# Mutating a minibinder against a Leuconostoc single-stranded DNA-binding protein

The target was a single-stranded DNA-binding protein from Leuconostoc, or possibly one domain of it.

Target sequence: MNQVQLIGRLTRDVDLRYTQSGKAVATFTLAIDRPFRRDGDERVADFIPVVMWGKTAENITALTLKGHRIAIIGSLQSRSYVDKNDTKHYVIEVNGNEFELLENKKTTPQNETELGLTEDNLPY

The binder was a 66-residue minibinder with this starting sequence: DSYVRFYADLYDPDEIREIVRRFARINGAKISEKELDEIVSRIKREGGRVFLRFRKRKFTVIIEPQ

Structure prediction before any mutation:
């Protein structure tokens, strides 16, 4: 059994890319607040990397902006890489399957313009 | 399959319209402006948690009242 459920805020706009085969991949980081544990402790957030694929990746990219609070349902995945010093590193990330919009946060007018709202905004 | 979930009470009608329009565009669903108006009106009337689904070229709106 490998399932995670996360609620957090986007640290930046979602990064959407396409593979050579045309499959969409979205990458982003969630900031997830920890509850306060002791007197005097500062608020702490975990920064959780998430990857999503396919149409869901396109949906989250089009429907979210930096700072939006969202829910993610997915699974943990590990991957490794070797850096330029030949040191092997292991990275844990979330493979997201589903998301839910939890807040409506206003963005800058530039982001609203990037949504393509024009007088001739008709579907083709 | 493609899905989006949101709460109707978080958005005004114009914002809901844009969520539905973008979802339809991304998935290639053809929705007339009249159909879009009816969907937005239903979402605002019923409220609650909205589930947009596109599967096998079928666009579905499911609303779970809260």
């Amino acid at each position: 059994m490998n399932q995670v459920q996360l609620i957090g805020r986007l640290t930046r706009d979602v990064d959407l890319r396409y593979t050579q085969s045309g499959k969409a991949v979205a990458t982003f980081t969630l900031a997830i607040d920890r509850p306060f544990r002791r007197d005097g402790d500062e608020r702490v957030a975990d920064f959780i990397p998430v990857v999503m694929w396919g149409k869901t990746a396109e949906n989250i990219t089009a429907l979210t902006l930096k700072g939006h609070r969202i829910a993610i349902i997915g699974s943990l995945q590990s991957r490794s890489y070797v850096d330029k010093n030949d040191t092997k590193h292991y990275v844990i990330e979330v493979n997201g399957n589903e998301f839910e919009l939890l807040e409506n946060k206003k963005t800058t007018p530039q982001n609203e313009t990037e949504l393509g709202l024009t007088e001739d905004n008709l579907p083709y | 399959d493609s899905y989006v979930r949101f709460y109707a009470d978080l958005y005004d009608p114009d914002e809901i319209r844009e969520i539905v329009r973008r979802f339809a565009r991304i998935n290639g669903a053809k929705i007339s402006e009249k159909e879009l108006d009816e969907i937005v009106s239903r979402i605002k009337r019923e409220g609650g948690r909205v589930f947009l689904r596109f599967r096998k070229r079928k666009f579905t709106v499911i609303i779970e009242p809260q």

The site on the target comprised a helical stretch (Lys55, Glu58, Asn59, Ala62 and Leu63), a strand mixing acidic and hydrophobic side chains (Glu98, Phe99, Glu100, Leu101, Leu102 and Glu103), and the loop residue Asn104.

All structures and outcomes here were computed, so they are plausible but untested by experiment. Each step mutated the running best, initially the starting design, which could not be placed on the target with confidence. Residues belong to the binder unless marked as the target's.

## Arg5 to Met, Tyr11 to Ala, Glu15 to Thr

These mutations were computed to be unfavorable and were discarded. They removed charges from the first strand and first helix, and an aromatic ring from the loop between them. Neither design had a reliable pose, so contacts could not explain the difference.

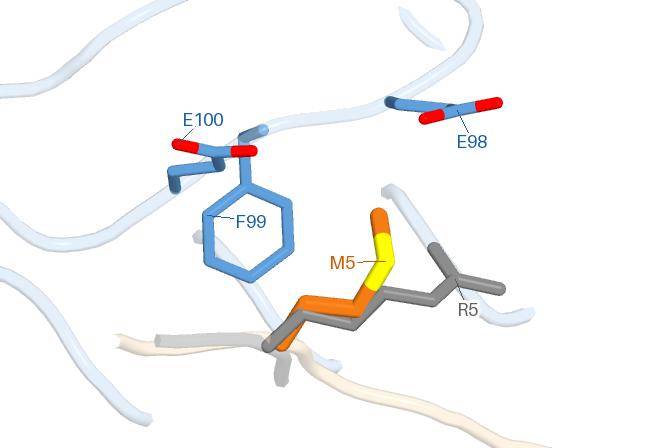
Arg5 to Met is shown with the old side chain in gray, the new one in orange, and target Glu98, Phe99 and Glu100 in blue. Throughout, dashed lines are the polar contacts of just the one model drawn; a bond that most other predictions lack is treated as absent in the text.

## Tyr11 to Phe, Ile26 to Val

The predicted effect of this pair was positive, and it became the running best. The binder now took a definite position: Phe11 in the loop lay against target Leu101, Leu102, Glu103 and Asn104, while Val26 in the first helix met target Glu58 and Asn59. Losing the hydroxyl may have let the ring settle beside the target's leucines, although the smaller side chain at 26 could also have contributed.

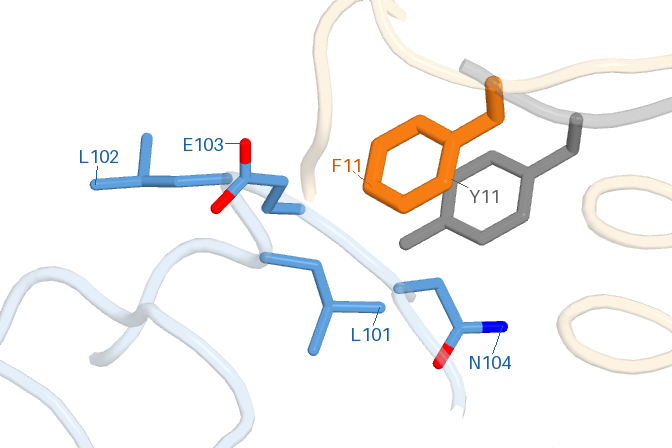
Tyr11 to Phe is shown with target Leu101 through Asn104.

## Phe6 to Ile, Phe11 to Val

Exchanging both rings for branched side chains was expected to hurt. Phe6, in the first strand, had only grazed target Glu100 and Leu101, whereas Phe11 had spanned target Leu101 through Asn104. The pose became uncertain, perhaps because valine was too short to cover that surface.

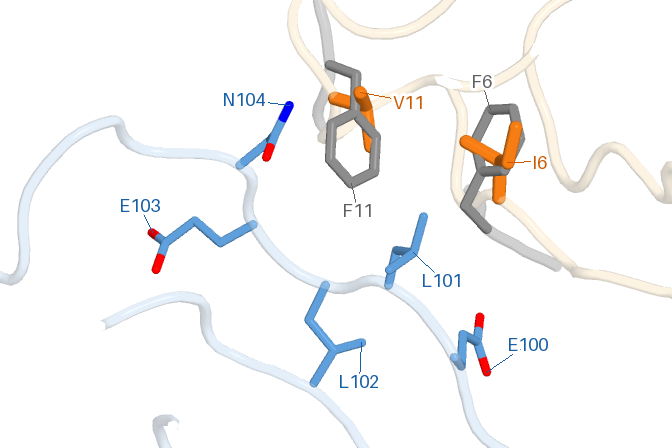
Phe11 to Val and Phe6 to Ile appear with target Glu100 through Asn104.

## Ile19 to Phe, Arg22 to Phe

These helix mutations were computed to be strongly unfavorable. Ile19 had rested on target Leu101 and Arg22 on target Leu63, but the variant had no dependable placement. Although leucines are natural partners for phenylalanine, there may have been no room for the rigid rings.

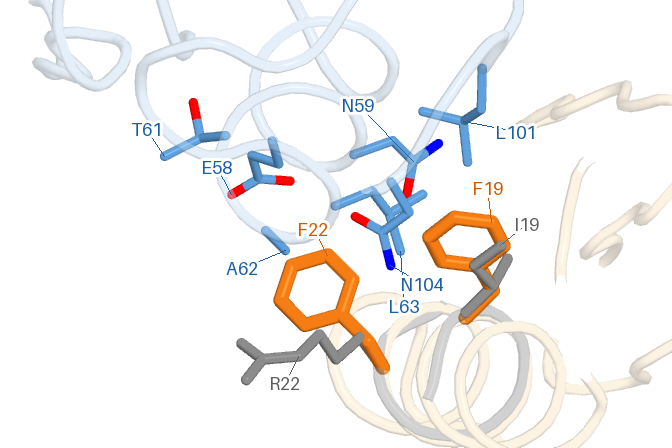
Arg22 to Phe and Ile19 to Phe appear with target residues including Ala62, Leu63 and Leu101.

## Leu10 to Tyr, Arg22 to Ile, Val26 to Asn

Together these had a negative predicted effect. Leu10 had touched target Leu102, while Arg22 and Val26 had leaned on the target's helical stretch. Polar asparagine may have replaced valine's packing poorly, but the resulting pose was too uncertain to single out a cause.

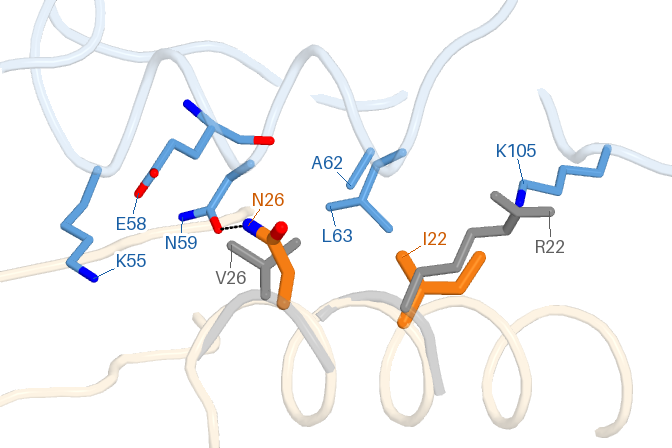
Val26 to Asn and Arg22 to Ile appear with target residues including Glu58, Asn59 and Leu63.

## Ile19 to Asn, Arg22 to Lys, Arg49 to Gln

This combination was expected to hurt, and it left the binder without a clear position. Asparagine took away the hydrophobic side chain facing target Leu101, and lysine altered the one beside target Leu63. In the second strand, neutral glutamine could not reproduce Arg49's salt bridge to target Glu100. Any of these could have mattered.

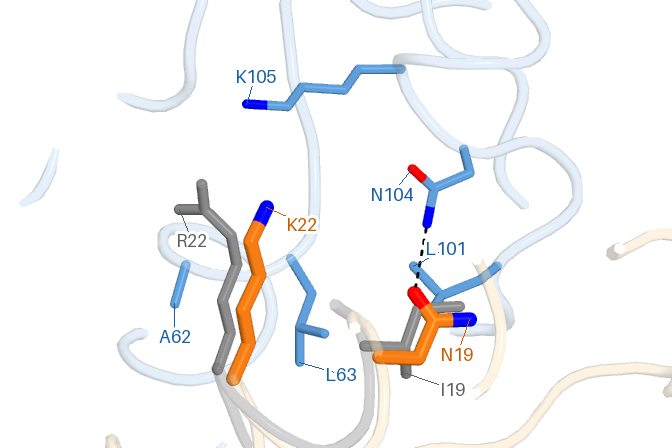
Arg22 to Lys and Ile19 to Asn are drawn with target residues including Ala62, Leu63 and Leu101.

## Ser2 to Arg, Leu10 to Phe, Phe11 to Met

The predicted effect of these mutations was negative. Ser2 had sat against target Lys55 and hydrogen-bonded to target Asn59, and the two loop residues had shared target Leu102. No reliable pose remained. A long, positive arginine may have been ill suited to the target's lysine, and methionine lacked Phe11's flat face.

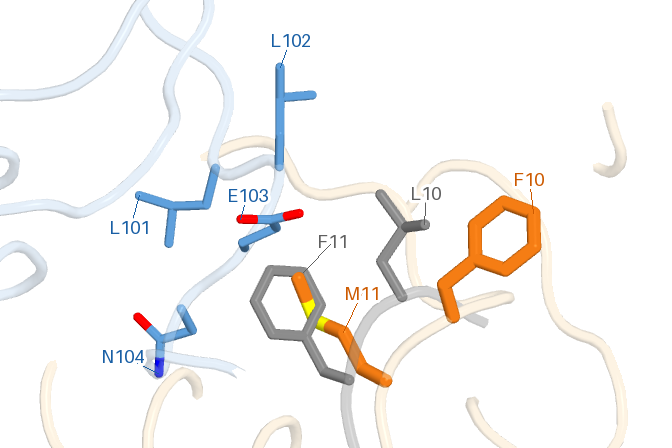
Phe11 to Met and Leu10 to Phe are shown with target Leu101 through Asn104.

## Phe6 to Tyr, Phe23 to Leu

This pair was expected to hurt badly. It added a hydroxyl near target Glu100 and Leu101 and removed the helix ring that had lain against target Asn59. Leucine may have covered that amide less well, though the variant could not be placed firmly enough to tell.

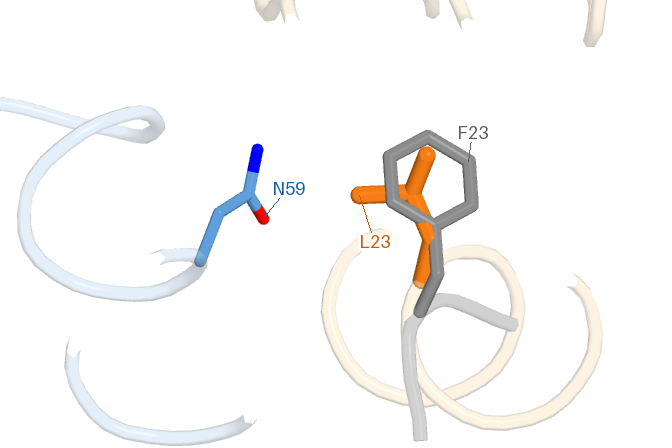
Phe23 to Leu is shown with target Asn59.

## Phe6 to Arg, Val26 to Met

A large negative effect was predicted for these mutations, and the pose was again doubtful. Arginine put a charge where a hydrophobic ring may have supported the binder's fold. Methionine may have been too long for Val26's place against target Glu58 and Asn59.

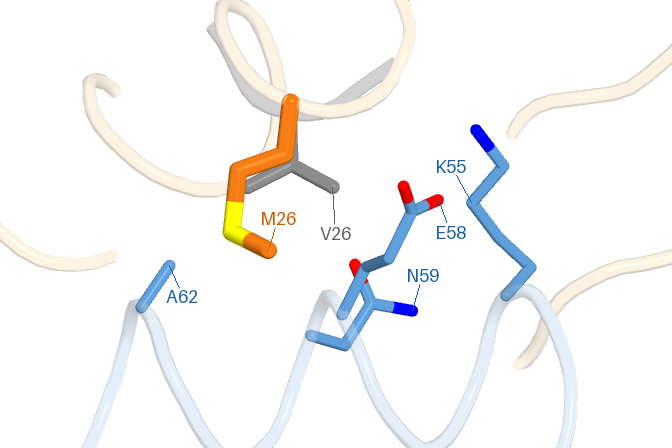
Val26 to Met appears with target Lys55, Glu58, Asn59 and Ala62.

## Tyr3 to His, Leu10 to Arg

These mutations were computed to be strongly favorable, and both joined Phe11 and Val26 in the running best. His3, like the tyrosine, only brushed target Asn59 and Glu98, and Arg10 touched target Leu102 more lightly than leucine had.

Elsewhere, Glu15 gained a hydrogen bond to target Asn104. Val4 lost contact with target Asn59, and Arg5 lost its packing against target Glu98 and its salt bridge to target Glu100. The new bond may have helped, but these mixed changes did not explain so large a gain.

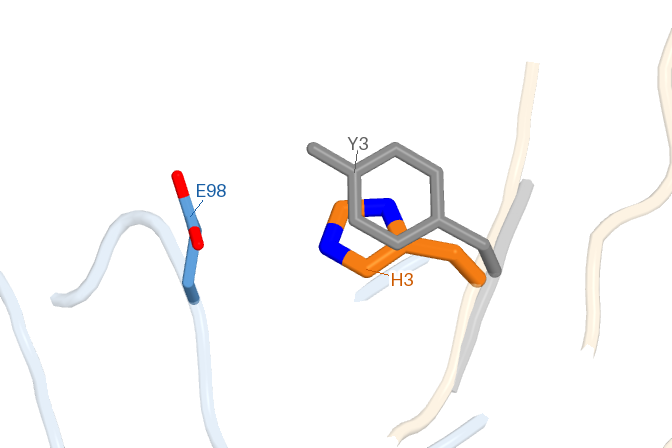
Tyr3 to His is shown with target Glu98.

## Val4 to Leu, Tyr7 to Met, Phe11 to Trp

The predicted effect of this set was strongly negative. Leu4 kept valine's contacts with target Leu63, Phe99 and Leu101, and Met7 stayed as marginal as tyrosine, but Trp11 lost target Leu102. The larger side chains at 4 and 11 may have fitted less closely despite reaching much the same surface.

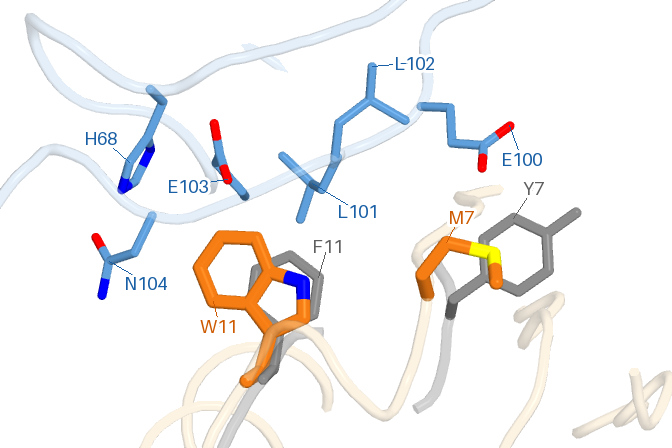
Phe11 to Trp and Tyr7 to Met appear with target His68 and Glu100 through Asn104.

## Pro13 to Glu, Arg53 to Ser

This pair was computed to be roughly neutral and was not carried forward. Neither position, in the first helix and second strand respectively, held a lasting contact with the target before or after. Tyr7 gained packing against target Glu100 and Val26 against target Ala62, without evident benefit.

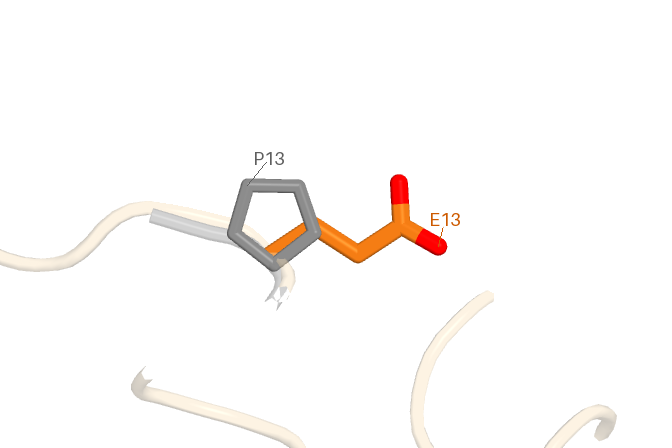
Pro13 to Glu is shown with no target residue near enough to draw.

## Ile31 to Leu, Phe51 to Met, Arg57 to Gly

These mutations were expected to help, and all three entered the running best. Positions 31 and 57 lay in loops and 51 in the second strand, and none engaged the target consistently in either design. Contacts therefore gave no explanation, although an effect on the binder's own fold was possible.

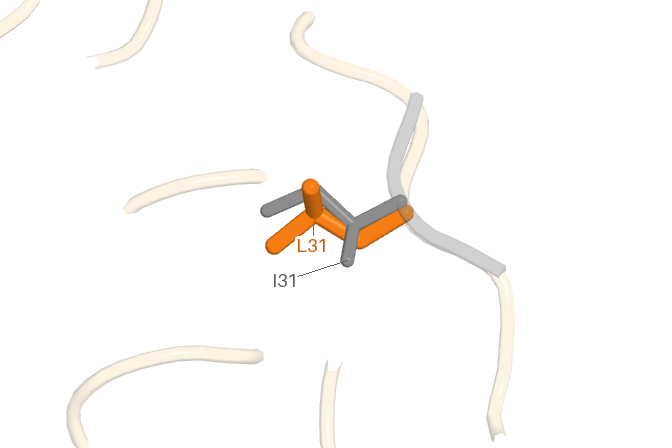
Ile31 to Leu is shown with no target residue near enough to draw.

## Val4 to Phe, Phe11 to Tyr

This pair was computed to be highly unfavorable. Phe4 still reached target Leu63, Phe99 and Leu101, but Tyr11 retained only target Asn104, and Ile19 lost target Leu101. Tyr7 gained a hydrogen bond to target Glu100 and contact with target Leu102, which did not compensate. The restored hydroxyl, the bulk at 4, or both may have shifted the binder off the hydrophobic patch.

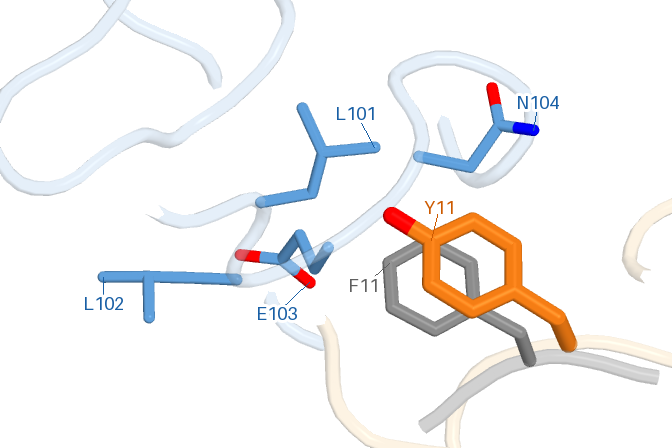
Phe11 to Tyr is drawn with target Leu101 through Asn104.

## Phe11 to Leu, Glu15 to Asp

Shrinking these side chains had a negative predicted effect. Asp15 preserved the hydrogen bond to target Asn104, while Leu11 kept target Glu103 and Asn104 but lost target Leu101 and Leu102. That missing hydrophobic contact seemed the likelier cause.

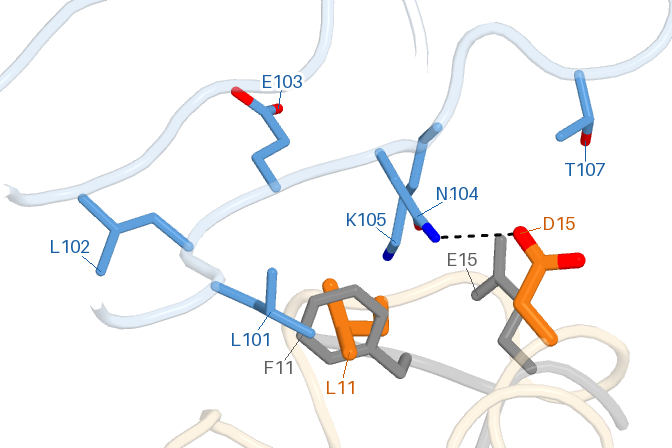
Phe11 to Leu and Glu15 to Asp appear with target residues including Leu101 through Asn104.

## Tyr7 to Glu, Glu18 to Asp

These mutations were expected to hurt severely. Tyr7 had skimmed target Glu100 and Leu101, whereas Glu7 brought a negative charge close to that glutamate, suggesting repulsion. Asp18 grazed target Lys106 from a position that had held no regular contact. Phe6 lost target Leu101, while Arg10 gained packing against target Leu102 and Glu15 against target Asn104.

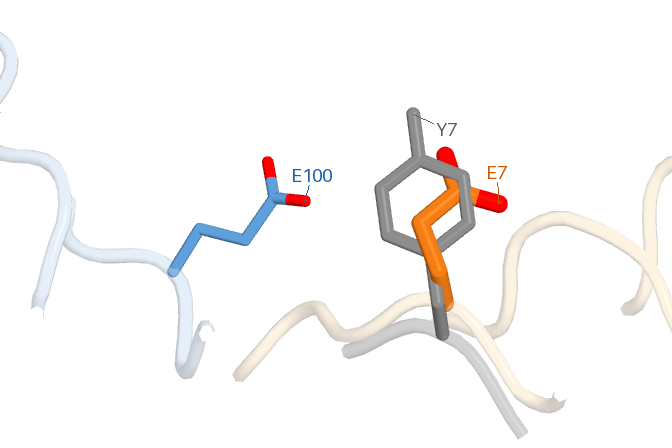
Tyr7 to Glu is shown with target Glu100.

## The best design and what the target wanted

The best design carried Tyr3 to His, Leu10 to Arg, Tyr11 to Phe, Ile26 to Val, Ile31 to Leu, Phe51 to Met and Arg57 to Gly. Together they were computed to be strongly favorable relative to the start, and the interface was predicted with confidence.

Final sequence: DSHVRFYADRFDPDEIREIVRRFARVNGAKLSEKELDEIVSRIKREGGRVMLRFRKGKFTVIIEPQ

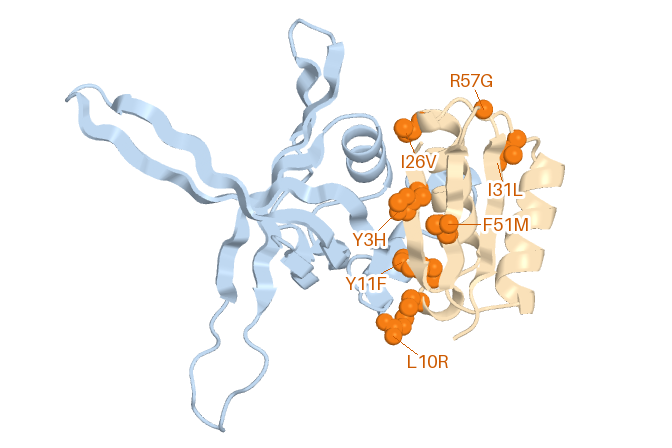
The whole complex shows the target in pale blue, the binder in pale orange, and side chains that differ from the start as orange spheres.

No mutation was tried alone, so preferences at single positions remained inferences. The predictions favored closely fitted hydrophobic side chains around target Leu101: compact Val4, which also reached target Leu63 and Phe99, along with Phe6, Ile19 and Phe11, whose ring extended along to target Asn104.

Polar partners surrounded this patch. Arg5 and Arg49 formed salt bridges with target Glu98 and Glu100 respectively, and Arg5's backbone hydrogen-bonded to that of target Leu101. His3 hydrogen-bonded to target Glu98, and Glu15 to target Asn104. At the helical stretch, small polar Ser2 and Asn27 hydrogen-bonded to target Asn59, Phe23 and Val26 lay against it, and Arg22 hydrogen-bonded to the backbone of target Ala62.

The predictions favored keeping that arrangement, particularly phenylalanine at 11. They argued against combinations with larger side chains at 4, replacements at 6, 19, 22 or 23, a long or polar residue at 26, or an acid at 7 beside target Glu100.